# Mutations on a Minibinder Against a Copper Amine Oxidase N-Terminal Domain

The target was the copper amine oxidase N-terminal domain-containing protein from Paenibacillaceae.

Target sequence: MYGELNIDDMPLVSAPLLNIVNGRSEVPMRYLFELFGARVEWNKTTQTITAVKNGLSLKMTINSNIAYINGKTVHLDSPPHIIRYNTYVPLRFISESFGYEVEYNSADRSVDIWTGIMDNPSTQ

Starting binder sequence: QRPLPKWDRELALLGAENTLKNSGRTRFSPEVERAFQRLERLADNPKATYRDIERAFDRFMRELEKQ

Co-folded model of the target and the binder:
Amino acid sequence: MYGELNIDDMPLVSAPLLNIVNGRSEVPMRYLFELFGARVEWNKTTQTITAVKNGLSLKMTINSNIAYINGKTVHLDSPPHIIRYNTYVPLRFISESFGYEVEYNSADRSVDIWTGIMDNPSTQ
Amino acid sequence: QRPLPKWDRELALLGAENTLKNSGRTRFSPEVERAFQRLERLADNPKATYRDIERAFDRFMRELEKQ
């Protein structure tokens, strides 16, 4: 199942299709963390992803519904998981953790994220 | 194309490892083994791009399905 992802009214044309499962959107994490400018670390022994930006530390484990925001436990509706060579992460959870507004439109199966990043690219 | 960060390459290799594990097989042809080794080398190659991983993974899948 797939849908369209828009960032600040611009379609993300270079990304794989947005995956929608049980009303939850997920996306390959390379596109999301690259867009948000987060630094990502991977621990292959624990299969744990850590993303860091501006005082935010987000930690997730492959196939686990348990995540941490600045060390505090949160529960994911959908775990991070791997399909072929892409790792899919829950779009709303990650985007809202970075403080961005997320809007889902069921009529056209699209998700809009409002980041402000595209409004002034010279400040990035 | 831009080189992928190490975490991205290592996660792609984990995807190939999971594919072998989920195949239910314990023996693989020399062709599958060579294709998997190429993915291992790409995981350690700081110049590897998304397209390099994509092509190597597609070849790996083709060889695995022939077996």

The structures shown here were computed, and so was the direction of every binding change; none of it was confirmed by measurement.

## Trial 1: Tyr50 to Phe and Met61 to Glu

The thing to know about Tyr50 to Phe with Met61 to Glu is that together they were predicted to strengthen the interaction with the target. Both were carried forward, and the double mutant became the incumbent.

Both positions sit on the binder's third helix. Tyr50 had rested against the target's Arg30 and Tyr85, and Phe50 kept both contacts without the hydroxyl. Met61 had made only marginal contact with the target's Arg84, whereas Glu61 lay against that arginine and formed a salt bridge with it. The new pairing of opposite charges probably helped, though the two mutations were never separated.

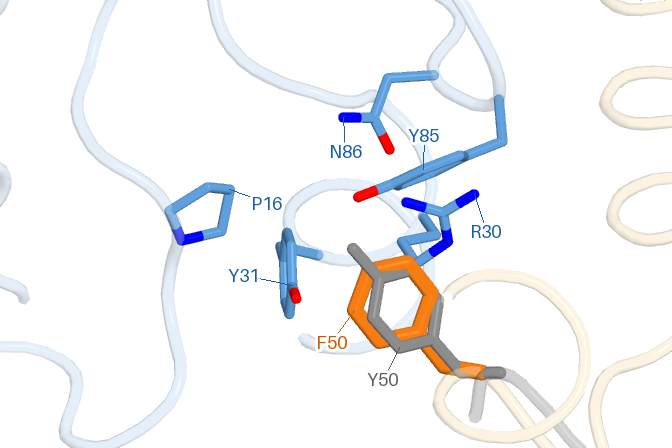
Close-up of Tyr50 to Phe, with the old side chain in gray, the new one in orange and the target's residues, including Arg30, Tyr31 and Tyr85, in blue. The close-ups each come from a single predicted structure, whose polar contacts are dashed; a bond that most other predictions lack is treated as absent in the text.

## Trial 2: Glu10 to Arg and Leu14 to Phe

Carrying Glu10 to Arg and Leu14 to Phe, the binder was predicted to bind far worse than the incumbent, which stayed in place.

Both residues belong to the binder's first helix. In the incumbent, Glu10 lay against the target's Trp42, and Leu14 packed on Trp42 and Ile82. With the pair changed, the model could not settle on a trustworthy placement, so there were no new contacts to read. One possible reason is that the larger, rigid ring of phenylalanine did not fit where leucine had been. The arginine may equally have been to blame.

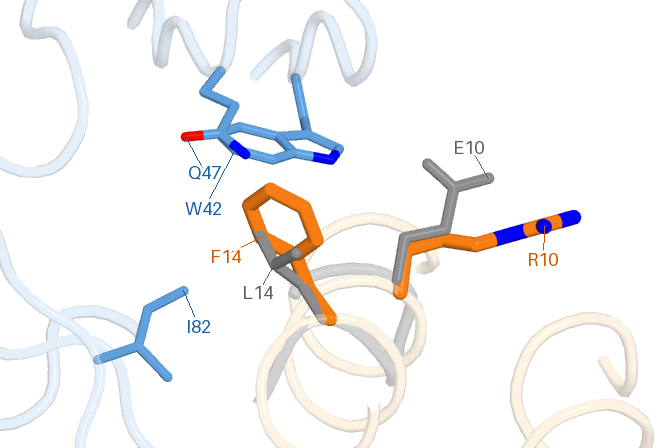
Close-up of Leu14 to Phe and Glu10 to Arg, with the variant laid onto the earlier design's pose and the target's Trp42, Gln47 and Ile82 drawn.

## Trial 3: Leu11 to Phe and Phe50 to Asp

Curator's note: with Leu11 to Phe and Phe50 to Asp in place, the binder was predicted, plausibly, to bind the target worse. The incumbent stayed.

On helix 1, the change looked like a gain. Leu11 had packed on the target's Trp42, and Phe11 reached Met29 and Thr87 as well. On helix 3, Phe50 had covered the target's Arg30 and Tyr85, while Asp50 kept only a faint touch on Arg30. Nearby, the binder's Glu61 no longer packed on Arg84, and the binder's Arg2 came close to the target's Arg30, like charge facing like. The binder's Leu4 did pick up a contact with Arg30. The likeliest reading is that aspartate, short and polar, could not replace the surface that phenylalanine had covered.

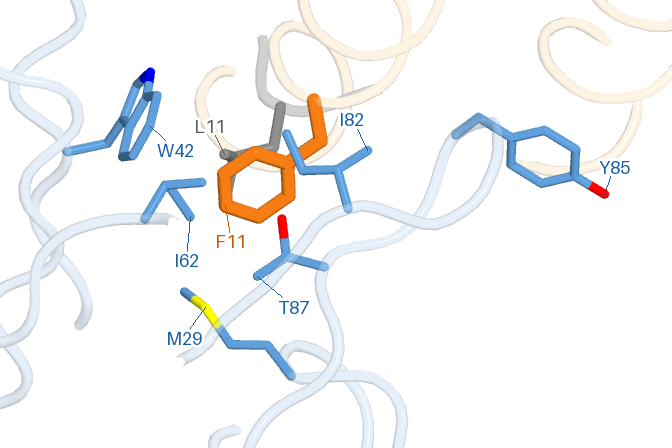
Close-up of Leu11 to Phe, with the target's Met29, Trp42, Ile82 and Thr87 among the residues drawn.

## Trial 4: Asp8 to Glu and Ala12 to Leu

The thing to know about Asp8 to Glu with Ala12 to Leu is that the pair was predicted to weaken the interaction with the target by a large margin. Neither mutation was kept.

Both lie on helix 1. Asp8 had packed on the target's Arg30 and formed a salt bridge with it, and Glu8 did the same. Ala12 had packed on the target's Tyr85, but Leu12 hardly met it. Leucine is much bulkier than alanine, so it may have been too large for that spot. Still, one weakened contact seems a thin explanation for so large a drop.

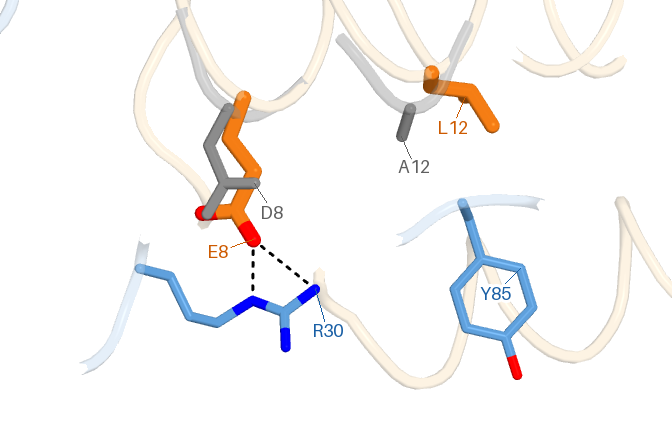
Close-up of Asp8 to Glu and Ala12 to Leu, with the target's Arg30 and Tyr85 drawn.

## Trial 5: Phe50 to Arg and Glu61 to Met

Carrying Phe50 to Arg and Glu61 to Met, the binder was predicted to bind far worse than the incumbent, which was retained.

Phe50 had been packing on the target's Arg30 and Tyr85, and Glu61 had been holding the target's Arg84 through a salt bridge. The computed complex was too uncertain to show what replaced them. Charge offers a plausible reason: one mutation put a positive side chain near a target arginine, and the other removed a negative one from beside a second arginine.

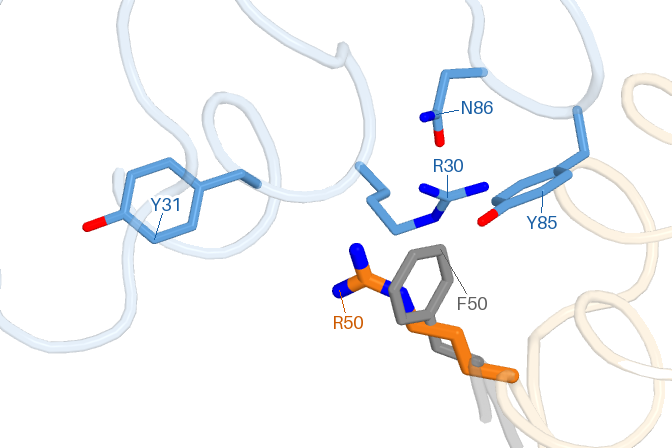
Close-up of Phe50 to Arg, with the target's Arg30, Tyr31, Tyr85 and Asn86 drawn.

## Trial 6: Glu10 to Tyr and Glu54 to Asp

Curator's note: with Glu10 to Tyr and Glu54 to Asp in place, the binder was predicted, plausibly, to bind the target far worse. The incumbent carried on unchanged.

Glu10, on helix 1, had packed on the target's Trp42. Glu54, on helix 3, had packed on the target's Tyr85. No dependable arrangement emerged for the variant, so the fate of either contact is unknown. Aspartate keeps glutamate's charge but is shorter, and it may have covered less of Tyr85. That is only a partial account, and the old contacts do not show why tyrosine should have failed beside a tryptophan, if indeed it did.

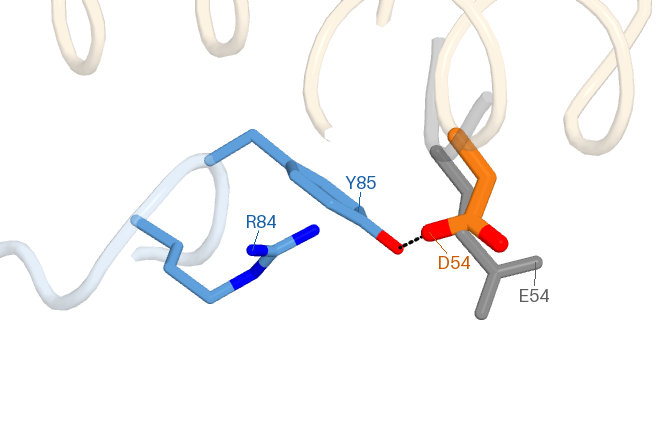
Close-up of Glu54 to Asp, with the target's Arg84 and Tyr85 drawn.

## Trial 7: Asp8 to Gln and Glu10 to Ile

The thing to know about Asp8 to Gln with Glu10 to Ile is that the pair was predicted to weaken the interaction with the target severely. The incumbent was left as it was.

Asp8 had held the target's Arg30 by both packing and a salt bridge, one helical turn after Trp7 began the binder's contact surface on helix 1. Glu10 had lain against the target's Trp42. The model gave no reliable pose for the variant. Glutamine is neutral, so it could not have kept the salt bridge to Arg30, and that loss may well have contributed. The share belonging to isoleucine could not be told apart.

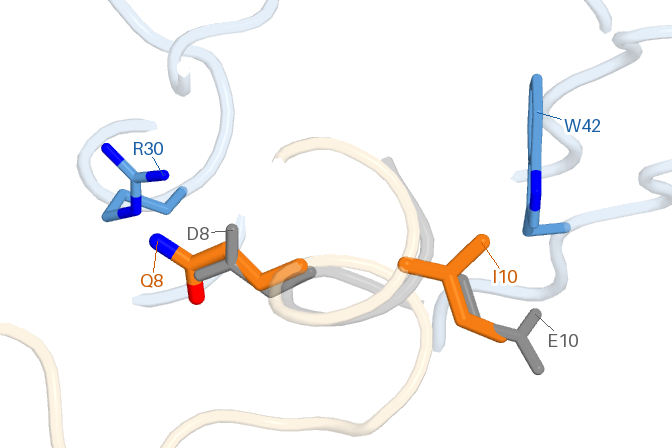
Close-up of Asp8 to Gln and Glu10 to Ile, with the variant laid onto the earlier design's pose and the target's Arg30 and Trp42 drawn.

## Trial 8: Phe50 to Ile and Phe57 to Gln

Carrying Phe50 to Ile and Phe57 to Gln, the binder was predicted to bind far worse than the incumbent, and neither mutation went forward.

These two phenylalanines stood on helix 3, and both packed on the target's Tyr85. Phe50 also touched the target's Arg30, and Phe57 its Arg84. The variant's pose was too doubtful to interpret. The pair removed two aromatic rings from around Tyr85 at once, which probably cost a good deal of packing, but the trial could not say which ring mattered more.

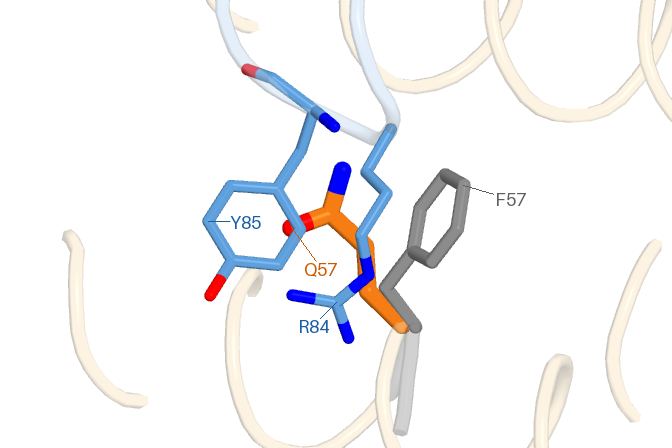
Close-up of Phe57 to Gln, with the variant laid onto the earlier design's pose and the target's Arg84 and Tyr85 drawn.

## Trial 9: Leu11 to Arg and Phe57 to His

Curator's note: with Leu11 to Arg and Phe57 to His in place, the binder was predicted, plausibly, to bind the target far worse. The incumbent held.

Leu11, on helix 1, had packed on the target's Trp42, and Phe57, on helix 3, on the target's Arg84 and Tyr85. Once more the model had no firm answer for how the variant would sit. Both mutations exchanged a greasy side chain for a more polar one at a packed contact, a plausible source of the loss.

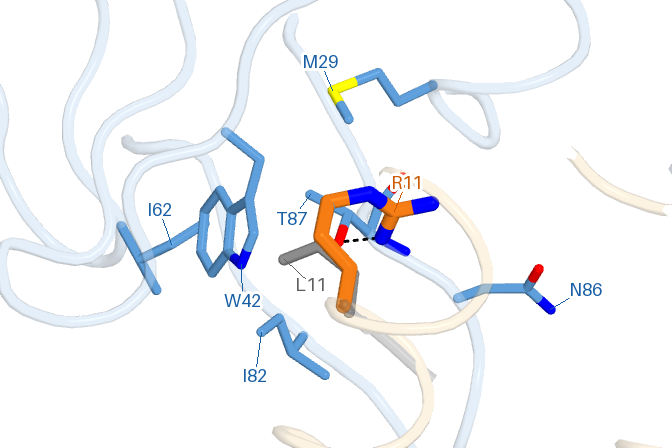
Close-up of Leu11 to Arg, with the target's Met29, Trp42, Ile82 and Thr87 among the residues drawn.

## Trial 10: Leu11 to Glu and Phe57 to Ala

The thing to know about Leu11 to Glu with Phe57 to Ala is that the pair was predicted to weaken the interaction with the target greatly. The incumbent stayed.

The same two contacts were at stake: Leu11 against the target's Trp42, and Phe57 against its Arg84 and Tyr85. This time helix 1 received a negative charge, and helix 3 lost nearly all of a large side chain. No pose could be trusted afterward. Alanine is probably too small to fill the space of a phenylalanine, though Glu11 may have done as much harm.

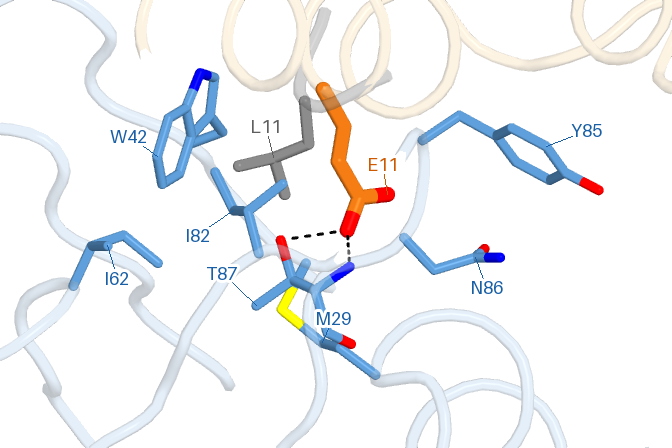
Close-up of Leu11 to Glu, with the target's Met29, Trp42, Ile82 and Tyr85 among the residues drawn.

## Trial 11: Trp7 to Phe and Glu61 to Met

Carrying Trp7 to Phe and Glu61 to Met, the binder was predicted to bind far worse than the incumbent, which was kept.

Trp7, on helix 1, had the broadest reach of any binder residue, packing on the target's Met29, Arg30, Val40 and Trp42. Glu61 had its salt bridge with the target's Arg84. The variant's placement could not be relied on. Phenylalanine is aromatic too, but smaller, so it may not have covered all four target residues. Losing the charge at position 61 could also have contributed.

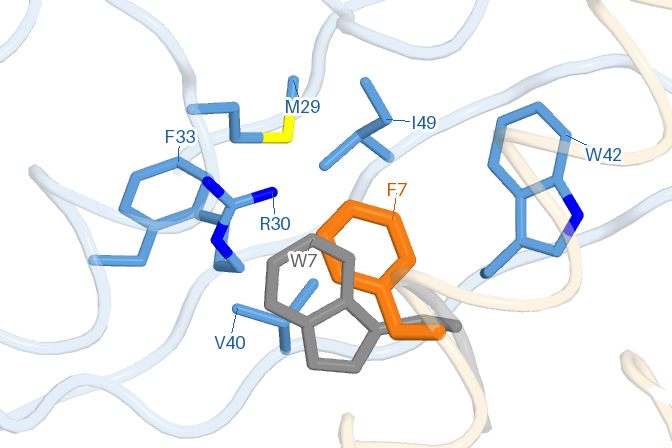
Close-up of Trp7 to Phe, with the target's Met29, Arg30, Val40 and Trp42 among the residues drawn.

## Trial 12: Asn22 to Glu and Arg27 to Asn

Curator's note: with Asn22 to Glu and Arg27 to Asn in place, the binder was predicted, plausibly, to bind the target about the same. The mutations were not adopted.

Asn22 sits toward the end of helix 1 and Arg27 in the loop beyond it. Neither had a lasting contact with the target before the change, and neither gained one. That distance from the interface is the likely reason so little happened, even though both mutations altered charge.

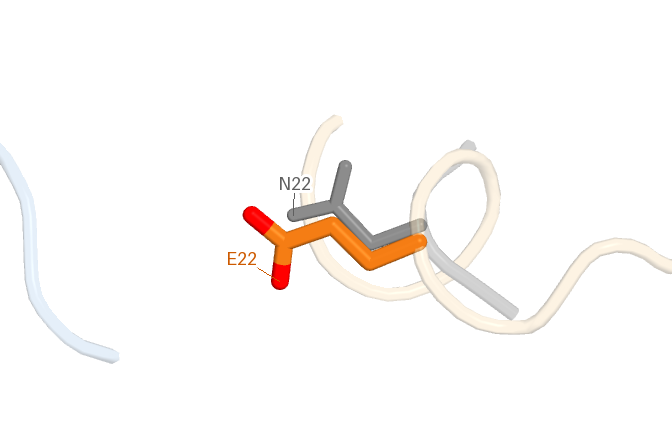
Close-up of Asn22 to Glu, where no target residue is close enough to be drawn.

## Trial 13: Asn18 to Phe and Glu61 to Tyr

The thing to know about Asn18 to Phe with Glu61 to Tyr is that the pair was predicted to weaken the interaction with the target by a wide margin. The incumbent remained.

Asn18, on helix 1, had only brushed the target's Ile82, while Glu61 had packed on the target's Arg84 and bridged to it. The model gave no convincing pose for the variant. Tyrosine carries no negative charge to pair with Arg84, which may account for part of the drop. The effect of Phe18 stayed hidden.

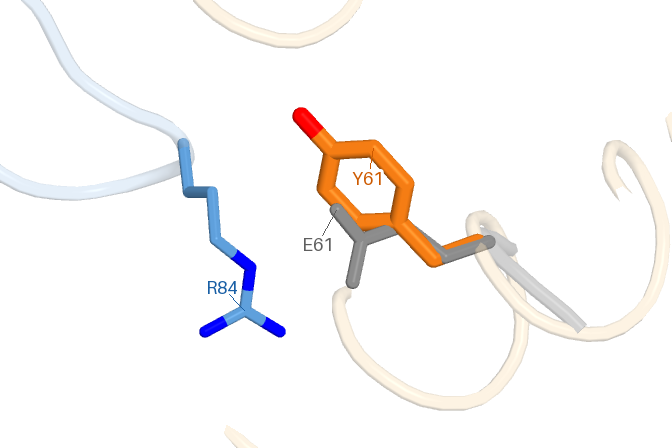
Close-up of Glu61 to Tyr, with the variant laid onto the earlier design's pose and the target's Arg84 drawn.

## Trial 14: Lys47 to Arg and Phe50 to Glu

Carrying Lys47 to Arg and Phe50 to Glu, the binder was predicted to bind better than the incumbent. Both mutations were carried forward, making this the new incumbent.

Residue 47, in the loop before helix 3, had no steady target contact as lysine or as arginine. The visible change was at position 50. Phe50 had packed on the target's Arg30 and Tyr85; Glu50 gave up Tyr85, stayed against Arg30, and added a salt bridge to it and a hydrogen bond to the target's Tyr31. Opposite charge beside Arg30 probably explains the gain, although Arg47 was not tested apart from it.

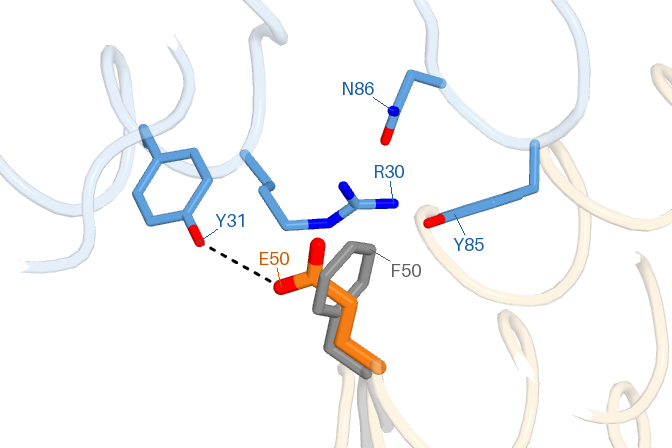
Close-up of Phe50 to Glu, with the target's Arg30, Tyr31, Tyr85 and Asn86 drawn.

## Trial 15: Trp7 to Ser and Ala12 to Asp

Curator's note: with Trp7 to Ser and Ala12 to Asp in place, the binder was predicted, plausibly, to bind the target far worse. The incumbent stayed.

Here the binder settled in a different pose. Trp7 had packed on the target's Met29, Arg30, Val40 and Trp42, but Ser7 merely grazed the target's Tyr2. Asp12 still packed on the target's Tyr85 and even gained a salt bridge with its Arg84. That gain evidently did not make up the difference, perhaps because serine is far too small to replace tryptophan's packing.

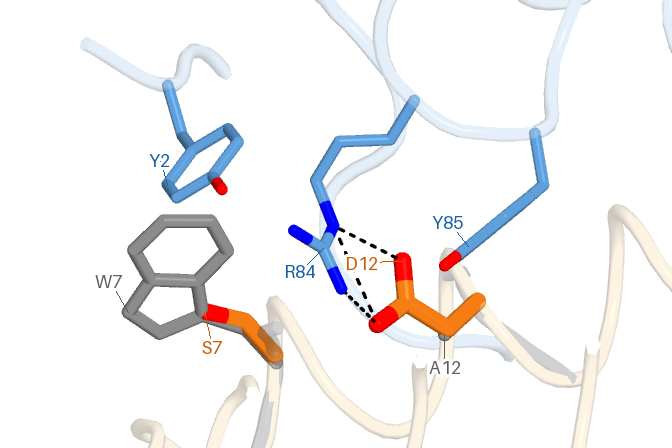
Close-up of Trp7 to Ser and Ala12 to Asp, with the old binder laid onto the new pose and the target's Tyr2, Arg84 and Tyr85 drawn.

## Trial 16: Ala12 to Glu and Glu17 to Ile

The thing to know about Ala12 to Glu with Glu17 to Ile is that the pair was predicted to weaken the interaction with the target by a large margin. The incumbent was not replaced.

Both positions are on helix 1. Ala12 had packed on the target's Tyr85, and so did Glu12. Residue 17 had no steady target contact before or after. The contacts, then, do not explain this result.

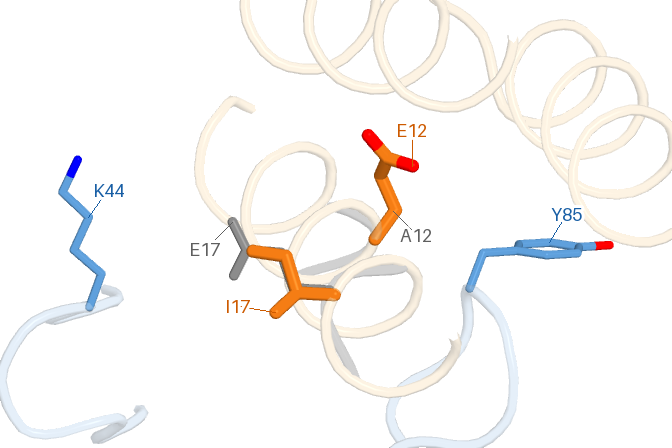
Close-up of Ala12 to Glu and Glu17 to Ile, with the target's Lys44 and Tyr85 drawn.

## The final design

The overall best was the incumbent from trial 14, which carried Lys47 to Arg, Tyr50 to Glu and Met61 to Glu relative to the start. It was predicted to bind far better than the starting design.

Final binder sequence: QRPLPKWDRELALLGAENTLKNSGRTRFSPEVERAFQRLERLADNPRATERDIERAFDRFERELEKQ

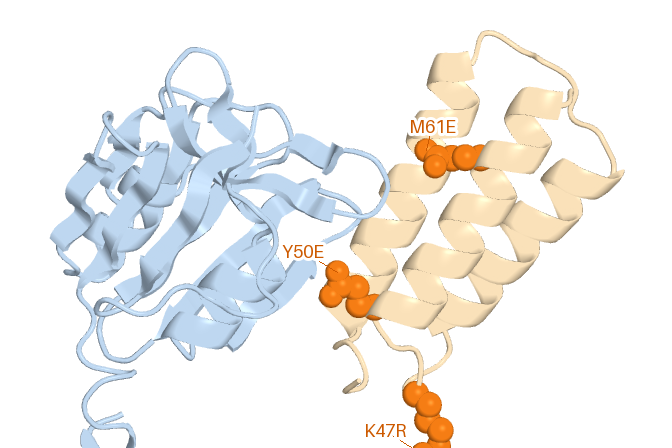
The whole final complex, with the target in pale blue, the binder in pale orange and the side chains that differ from the start as orange spheres.

## What this target wants from a binder

The predictions favored acidic side chains facing the target's arginines. Glu50 and Asp8 paired with Arg30, and Glu61 and Asp58 with Arg84. Length seemed to matter at position 50, where aspartate fared worse in its pair and glutamate better. Arginine there, or a neutral residue at 61, appeared only in pairs that did far worse.

They also favored a greasy face on helix 1 against the target's Trp42 and its neighbors. Trp7 was the broad anchor, and both smaller replacements came in far worse pairs. Leu11 and Leu14 supported it; at 11, charged residues belonged to far worse pairs, and even phenylalanine, with more contacts, came in a worse one. Glu10 also lay against Trp42, and no replacement tried there sat in a successful pair.

Around the target's Tyr85, the predictions favored keeping Phe57 large and aromatic, Glu54 unshortened and Ala12 small. Leucine, aspartate and glutamate at 12 all appeared in far worse pairs, though contacts did not always show why. Ile53 packed there too, but was never varied.

Positions 22 and 27, away from the interface, tolerated change. Because every trial paired two mutations, these lessons about single positions remain inferences.